Student: What is the target, and where does the binder sit?

Tutor: It is a bacterial CENP-V/GFA domain-containing protein. The site combines tryptophan-rich strands, neighbouring loops and several basic side chains. Nothing here has been made or assayed; structures and binding outcomes alike are computed.

Student: The target sequence is MPKSASAGIASGQCLCGRVAFEIDVPARWAWHDHSATSRRAHGAAYATYVGSWRKRFRIVSGADAISRYEDGTAKATRSFCGSCGSPLFYERVRSPHMVNISRALFSARTGREPLYHVAIEEAPDWAYAGAPLVPLKGFPGVVWQRAQRRKRGQREGMF

The starting minibinder, 63 residues long, is DDEYYAVIDFDEYKDKNGKIYFVAYYTIYRYKNGSLTVTPEKDYYDVEDDDEPKREKTTYYYK

Co-folded model of the target and the binder:
Amino acid sequence: MPKSASAGIASGQCLCGRVAFEIDVPARWAWHDHSATSRRAHGAAYATYVGSWRKRFRIVSGADAISRYEDGTAKATRSFCGSCGSPLFYERVRSPHMVNISRALFSARTGREPLYHVAIEEAPDWAYAGAPLVPLKGFPGVVWQRAQRRKRGQREGMF
Amino acid sequence: DDEYYAVIDFDEYKDKNGKIYFVAYYTIYRYKNGSLTVTPEKDYYDVEDDDEPKREKTTYYYK
Repeated sequence: MPKSASAGIASGQCLCGRVAFEIDVPARWAWHDHSATSRRAHGAAYATYVGSWRKRFRIVSGADAISRYEDGTAKATRSFCGSCGSPLFYERVRSPHMVNISRALFSARTGREPLYHVAIEEAPDWAYAGAPLVPLKGFPGVVWQRAQRRKRGQREGMF
Repeated sequence: DDEYYAVIDFDEYKDKNGKIYFVAYYTIYRYKNGSLTVTPEKDYYDVEDDDEPKREKTTYYYK
């Protein structure tokens, strides 16, 4: 198991443990990615990433087990564990100094909370367990529903 | 606070002198008391230097 975030390092690993990696804490950014590309890469309703400078990221074991997919349309390379399939990180041609790492694979806090969104307009309508998100008035590309404090009779279609 | 969210994207570009910048683009939407503010923000990082970005931002008010 990778170590916790103590001593300024956060560790993560793939599902089978063959690939382990770490970053210097804190990560620079964290976000939820709702794009069809990221959803397909993870088989998920959205993917959560942390962004770190390449120089602050390292593979600590199992580099030989990493497989890569070159996504020519998105101009990105997606790295995954060749043994278990876990999506590890991706690298974009447009931003080569940053590595975009699967947040869920870290065992400890990375120093950034995922408060940002990428491609929220691509979020599928089935991915949300609450009331459907609606466009914010005057901004048709923005999908938002204000969170409500839970009170009797104030739910908007959820339990 | 549940009354806002932020959209982010990233790019790198070269200025007219050939210097390379890493840029984080944010758009922050905040809804409070029936009013919406939208704040686009850009943080420019020197890829060869320190941690402090140069920040540009402007807030737009809507009802």

How do the binder mutations E3Y/V7T/D50E alter recognition of the target?

Tutor: Predicted recognition improves, making this design the incumbent. Binder Asp50 has no stable contact, but the longer Glu50 forms salt bridges with target Lys55 and Arg56, rests against Trp53 and makes a backbone hydrogen bond to Arg28. Binder Tyr3 settles onto target Trp144, which Glu3 only grazes, while Thr7 stays peripheral. Extra reach toward the basic patch plausibly helps, though the mutations share the credit.

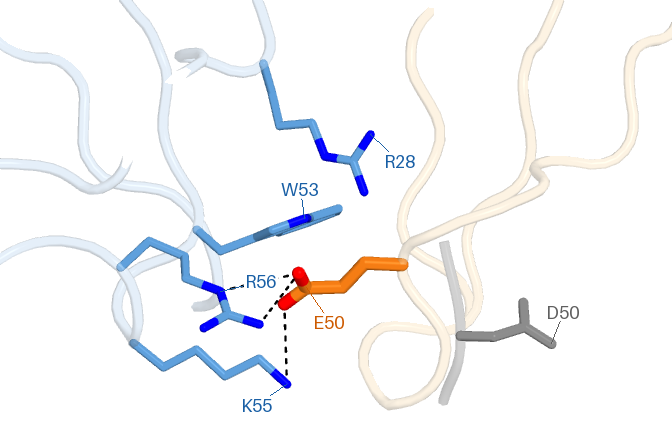
D50E beside target Arg28, Trp53, Lys55 and Arg56, with the old side chain gray, the new one orange and target residues blue. In every panel, a dashed line is a polar contact in that particular model; the text goes by what most predictions agree on, which may be fewer bonds.

Student: Does Y4D/A24P/Y62M improve complementarity at the interface?

Tutor: No, predicted binding worsens. Binder Met62 loses the tyrosine's contact with target Phe139, and binder Tyr29 leaves target Val142. Pro24 still touches target Trp29, but proline lacks an amide hydrogen and may disturb the binder's second strand. Position 4 has no lasting contact either way.

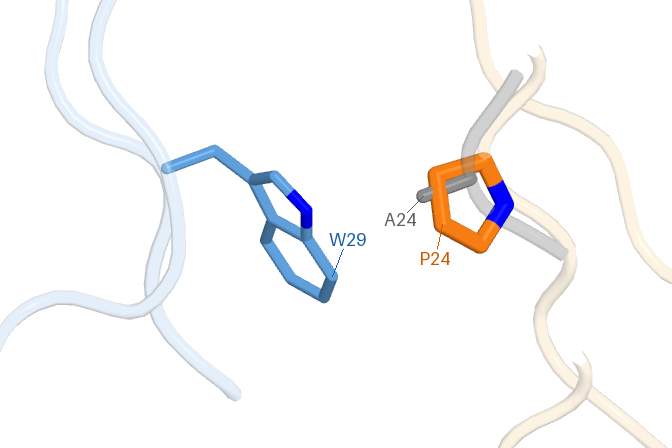
A24P with target Trp29.

Student: Is I8M/V47A/E50Q harmful or helpful?

Tutor: Very harmful, the predictions suggest. Binder Met8 and Ala47 keep their predecessors' partners, but neutral Gln50 loses both salt bridges, holding only target Trp53. Binder Asp9 and Glu12 also lose bonds to target Arg92 and Arg94, respectively. Binder Tyr45 gains target Arg28, apparently too little compensation.

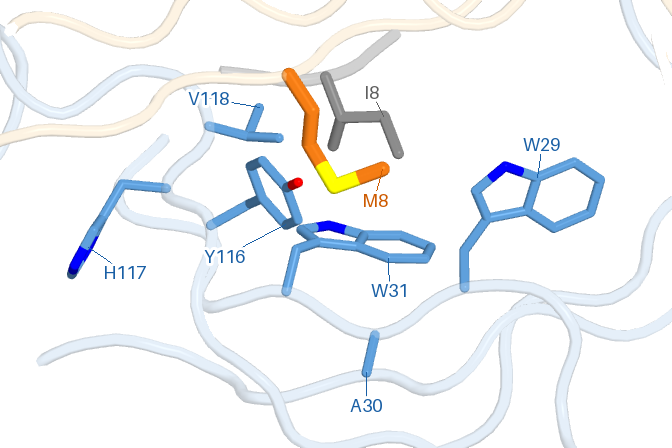
I8M among target Trp29, Ala30, Trp31, Tyr116, His117 and Val118.

Student: Does the D2Y variant retain, exceed or fall short of the incumbent's binding?

Tutor: It is expected to retain it, roughly, so the incumbent stays. Neither side chain at binder position 2 engages the target steadily, and a new contact between binder Tyr3 and target Arg146 brings no evident benefit.

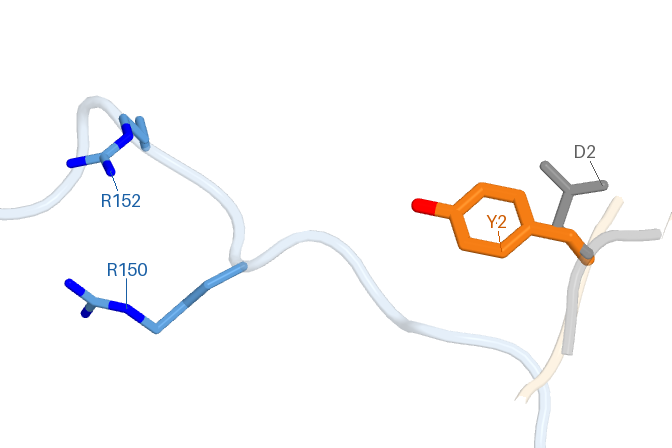
D2Y with target Arg150 and Arg152.

Student: Can you tell me whether binding gets worse or better with Y4T?

Tutor: Worse, most likely. Neither tyrosine nor threonine at this position in the binder's first strand holds the target, so the contacts do not explain it.

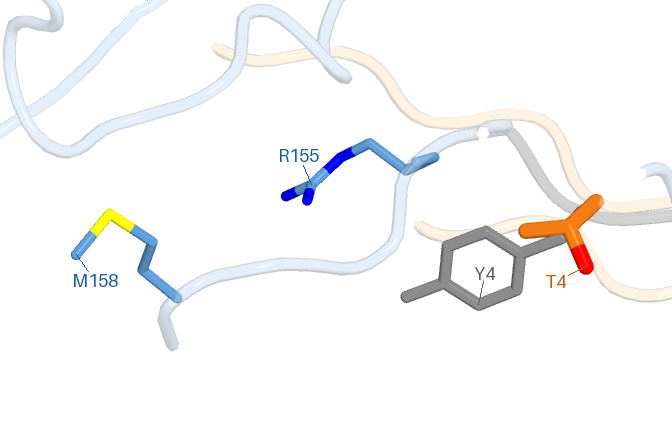
Y4T with target Arg155 and Met158.

Student: In which direction does Y3W/I8Q/E50Q shift affinity?

Tutor: Downward; predicted affinity drops. Binder Ile8 lies against target Trp29, Trp31 and Tyr116 and hydrogen-bonds to His117, backbone to backbone. Polar Gln8 touches only Trp31 and Val118, probably a poor match for this aromatic surface. Gln50 again forfeits the salt bridges, although binder Trp3 adds target Leu136.

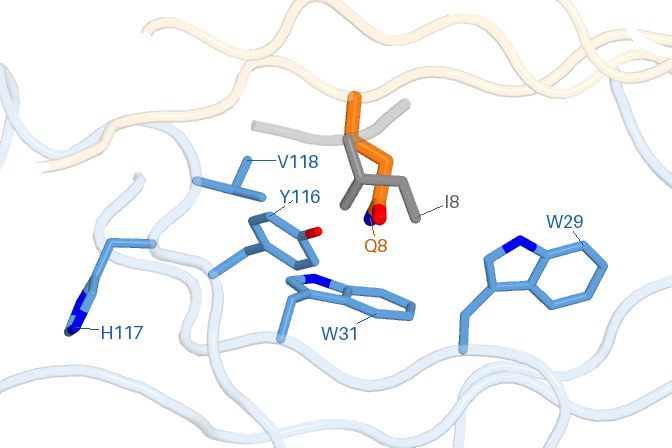
I8Q among target Trp29, Trp31, Tyr116, His117 and Val118.

Student: What does D2M/E12L/F22I do to recognition?

Tutor: Predicted recognition worsens sharply, and the binder cannot be placed reliably. In the incumbent, binder Glu12 hydrogen-bonds to target Arg94 and His97, while binder Phe22 covers target Trp29, Trp53 and Met98. Leucine's side chain cannot hydrogen-bond, and beta-branched isoleucine may fit badly, but the effects cannot be separated.

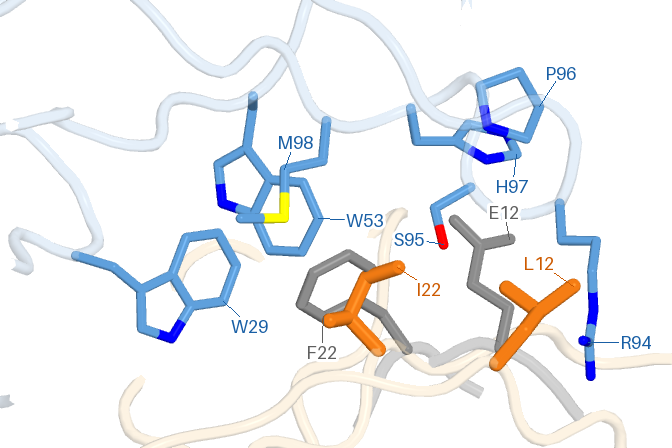
F22I and E12L with target Trp29, Trp53 and the Arg94 to Met98 stretch.

Student: Does Y31H/E50Y/D51S make the surfaces more complementary?

Tutor: No, modelled binding is much worse, with no trustworthy arrangement of the complex. The mutations remove two acids from the binder loop facing target Arg28, Lys55 and Arg56, which could weaken attraction. They also replace binder Tyr31, which touches target Leu136 in the incumbent.

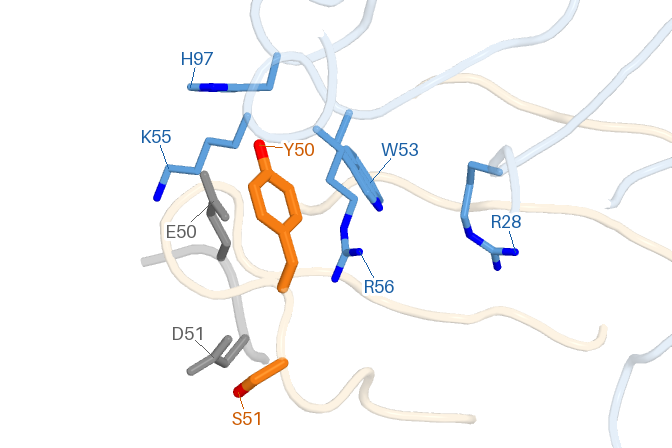
E50Y and D51S near target Arg28, Trp53, Lys55, Arg56 and His97.

Student: Does Y3H/E50D/Y62F help or harm?

Tutor: It appears to harm predicted binding. Binder Asp50 bridges to target Arg28 and Arg56 but loses Lys55. Binder His3 trades target Trp144 for Leu136, and binder Phe62 comes away from target Phe139, hinting that a ring alone cannot replace that tyrosine.

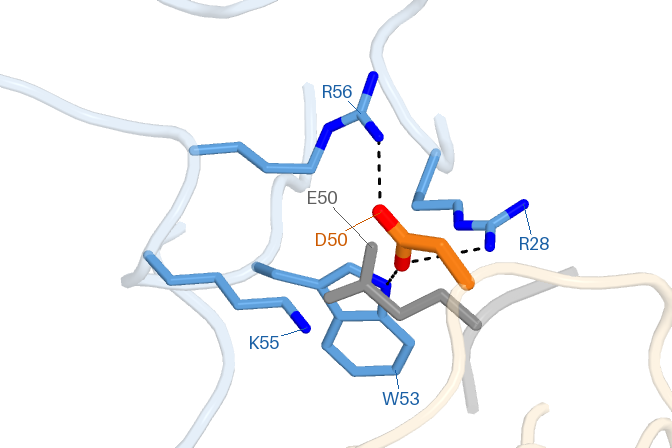
E50D with target Arg28, Trp53, Lys55 and Arg56.

Student: Does L36I/E50W/Y62F match, beat or trail the incumbent?

Tutor: It trails far behind in predicted binding, and the binder sits differently. Bulky binder Trp50 contacts target Trp53 and His97 but cannot form salt bridges, a likely cost. Binder Ile36 keeps target Leu136 and Phe139, whereas Phe62 only brushes Phe139.

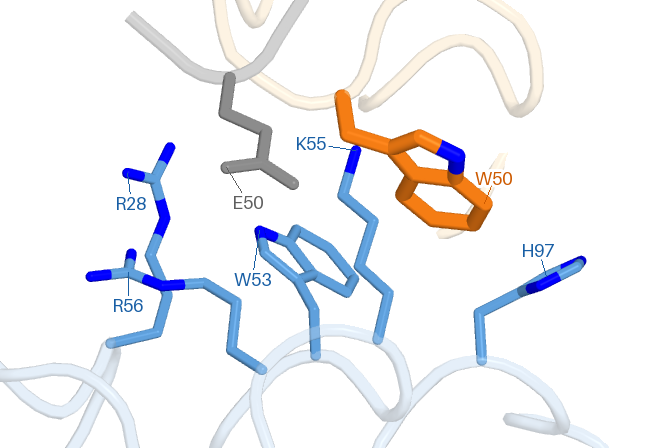
E50W with target Arg28, Trp53, Lys55, Arg56 and His97.

Student: Is binding worse or better with A6R/F22L/P53V?

Tutor: Better, most likely, and this becomes the incumbent. Binder Leu22 keeps phenylalanine's partners, target Trp29, Trp53 and Met98, so no ring is required there. Binder Arg6 preserves alanine's contacts with target Tyr116 and His117. Binder Val53 stays off the interface, though replacing proline may steady the fourth strand. Elsewhere, binder Glu48 gains a backbone hydrogen bond to target Lys55, Glu50 nestles against target Arg56, and Ala24 eases away from target Trp29. No single mutation can claim the gain.

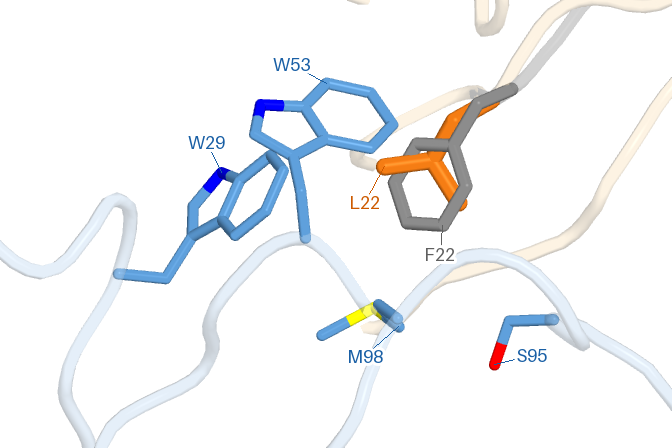
F22L among target Trp29, Trp53, Ser95 and Met98.

Student: Which way does Y3H alone move affinity?

Tutor: Neither way; predicted affinity is about the same, and the incumbent stands. Binder Tyr3 now only skims target Gln145, so His3, with no stable partner, gives up little. Binder Tyr26 also stops stacking against target Trp29, at no clear cost.

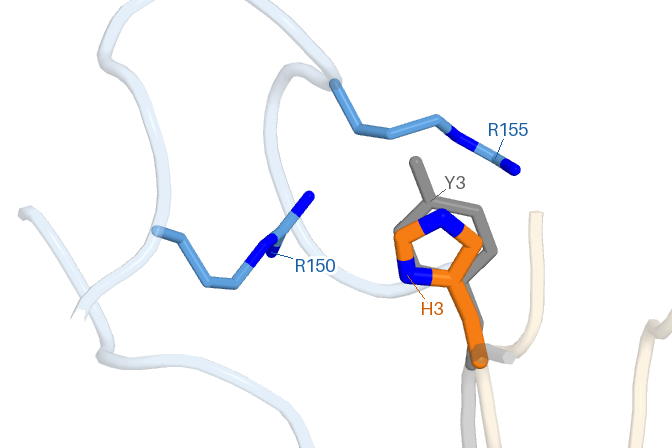
Y3H with target Arg150 and Arg155, the old binder overlaid on the new pose.

Student: How does A24M/Y31D/L36V change recognition?

Tutor: Predicted recognition worsens, and the binder shifts. Binder Asp31 loses the tyrosine's current partner, target Trp144, and the shorter Val36 no longer reaches target Leu136 or Phe139. That hydrophobic patch seems to need larger side chains. Met24 remains marginal, while binder Ile8 and Tyr26 lose target Trp29.

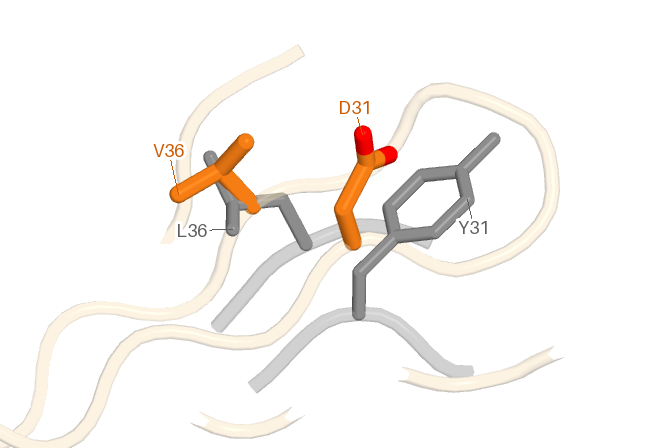
L36V and Y31D, the old binder overlaid on the new pose, with no target residue close enough to draw.

Student: Does E12Q/E50D/Y62E improve the fit?

Tutor: No, computed binding is far worse. Binder Gln12 keeps its backbone bond to target Arg94 and its contact with Pro96, but loses Ser95 and both hydrogen bonds to His97, suggesting that this loop prefers a carboxylate. Binder Glu62 abandons target Phe139, while Asp50 still pairs with target Lys55 and Arg56.

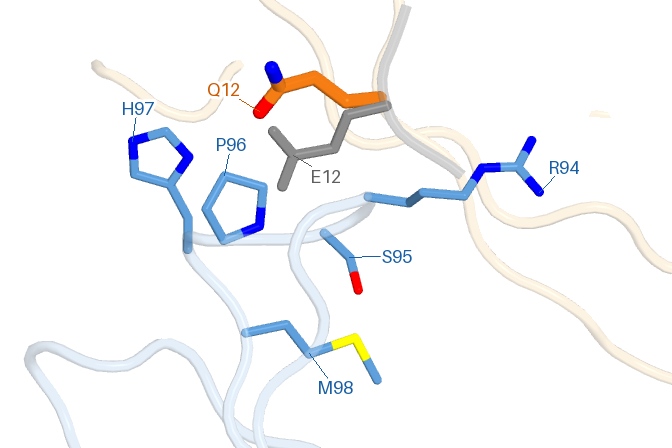
E12Q beside target Arg94, Ser95, Pro96, His97 and Met98.

Student: Is T7V/D11E/V47S helpful or harmful?

Tutor: Strongly harmful, as modelled. In the binder's loop, Ser47 keeps target Trp53 and adds a backbone bond to Lys55, but loses valine's contact with His97. Binder Glu11 preserves the salt bridge to target Arg94, and position 7 stays peripheral. Lost nonpolar contact may contribute, but hardly explains so large a drop.

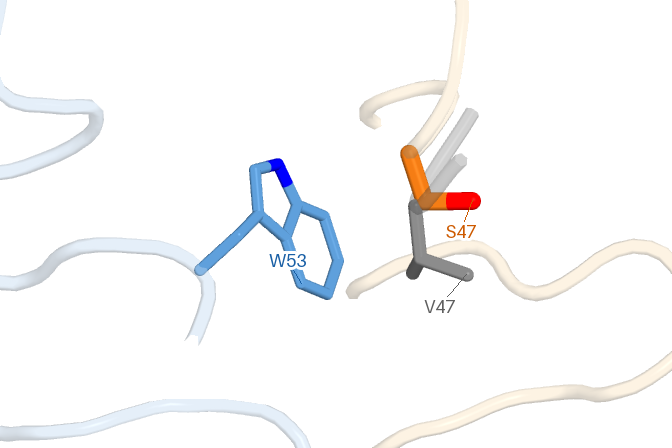
V47S with target Trp53, the old binder overlaid on the new pose.

Student: Does F10M/D46G/E50R retain, exceed or fall short of the incumbent's binding?

Tutor: It is predicted to fall far short, with no dependable binding position. The mutations remove binder Phe10's ring from target Trp29, Trp31 and Met98, and put a positive charge where Glu50 faces target Lys55 and Arg56. Either could be costly, and Gly46 may loosen the binder's third strand.

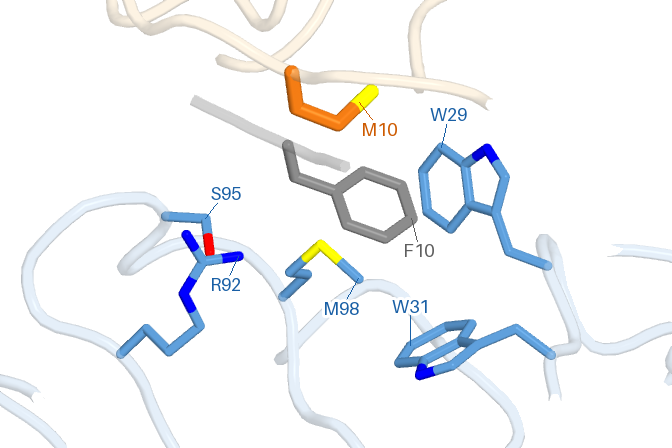
F10M with target Trp29, Trp31, Arg92, Ser95 and Met98, the variant overlaid on the earlier design's pose.

Student: Does binding get worse or better with E50D alone?

Tutor: Worse, most likely. Binder Asp50 forms salt bridges with target Lys55 and Arg56, touches Trp53 and makes a backbone bond to Arg28, but no longer lies snugly against Lys55 and Arg56. Charge alone seems insufficient; glutamate's extra methylene probably allows a better fit.

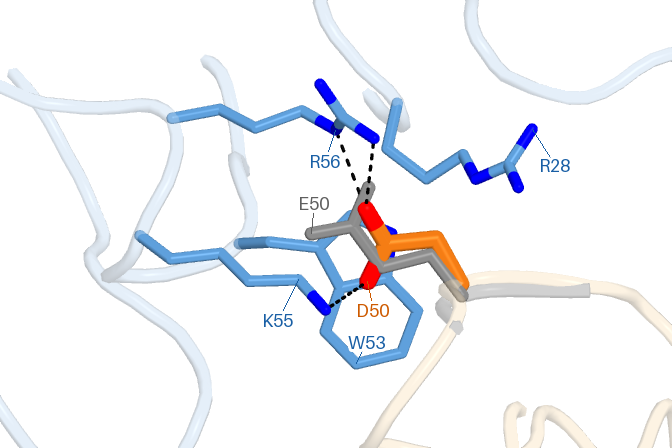
E50D beside target Arg28, Trp53, Lys55 and Arg56.

Student: In which direction does Y26K shift affinity?

Tutor: Upward; predicted affinity rises, and it becomes the incumbent. Binder Lys26, in the second strand, keeps target Tyr116 but gives up the tyrosine's hydrogen bond and contact with target Trp29. Meanwhile, binder Tyr29 gains target Phe139. A flexible lysine may suit Tyr116's ring or let the sheet settle, but the contacts leave the reason uncertain.

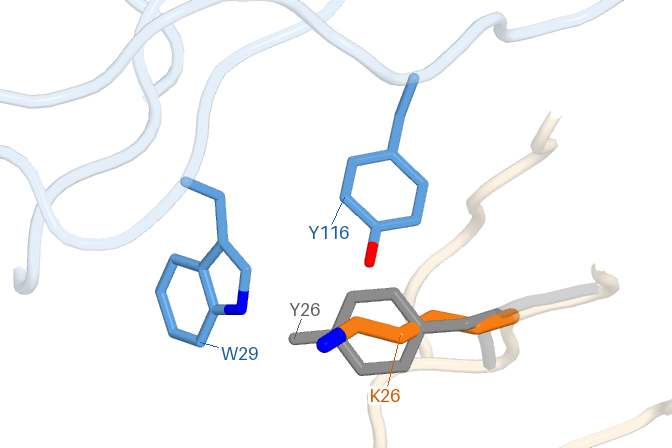
Y26K with target Trp29 and Tyr116.

Student: Which design is best overall?

Tutor: The one carrying E3Y/A6R/V7T/F22L/Y26K/D50E/P53V, predicted to bind far better than the start, with a confidently modelled interface.

Its sequence is DDYYYRTIDFDEYKDKNGKIYLVAYKTIYRYKNGSLTVTPEKDYYDVEDEDEVKREKTTYYYK

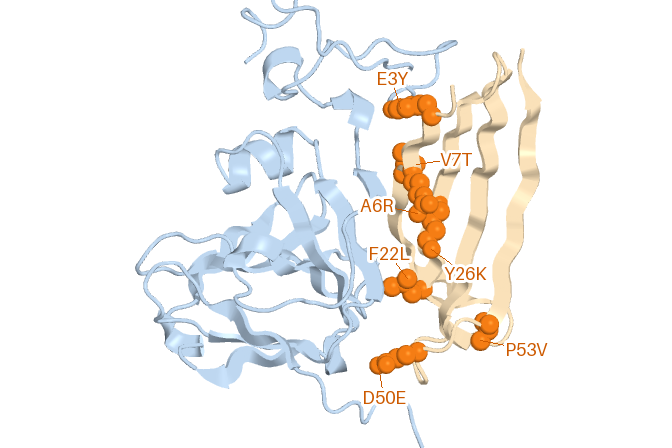
The whole final complex, with the target pale blue, the binder pale orange and side chains differing from the start as orange spheres.

Student: What does this target want from a binder?

Tutor: The predictions favor a first strand that pairs with the backbone of target His117 through binder positions 6 and 8. They favor hydrophobic side chains, here Ile8, Phe10 and Leu22, over target Trp29, Trp31, Trp53 and Met98. Binder Tyr29, Tyr31, Leu36 and Tyr62 cover a second patch around target Leu136, Phe139, Val142 and Trp144.

They also favor well-placed acids: binder Asp9 and Asp11 facing target Arg92 and Arg94, Glu12 at target His97, and Glu50 at target Lys55 and Arg56. Single mutations support glutamate over aspartate at binder position 50, lysine over tyrosine at 26, and tyrosine over threonine at 4, while positions 2 and 3 look tolerant.

The remaining lessons rest on combined mutations and are less certain. The predictions disfavor neutralizing binder position 12 or 50, reversing the charge at 50, putting a polar side chain at 8, and shrinking those at 31, 36, 47 or 62.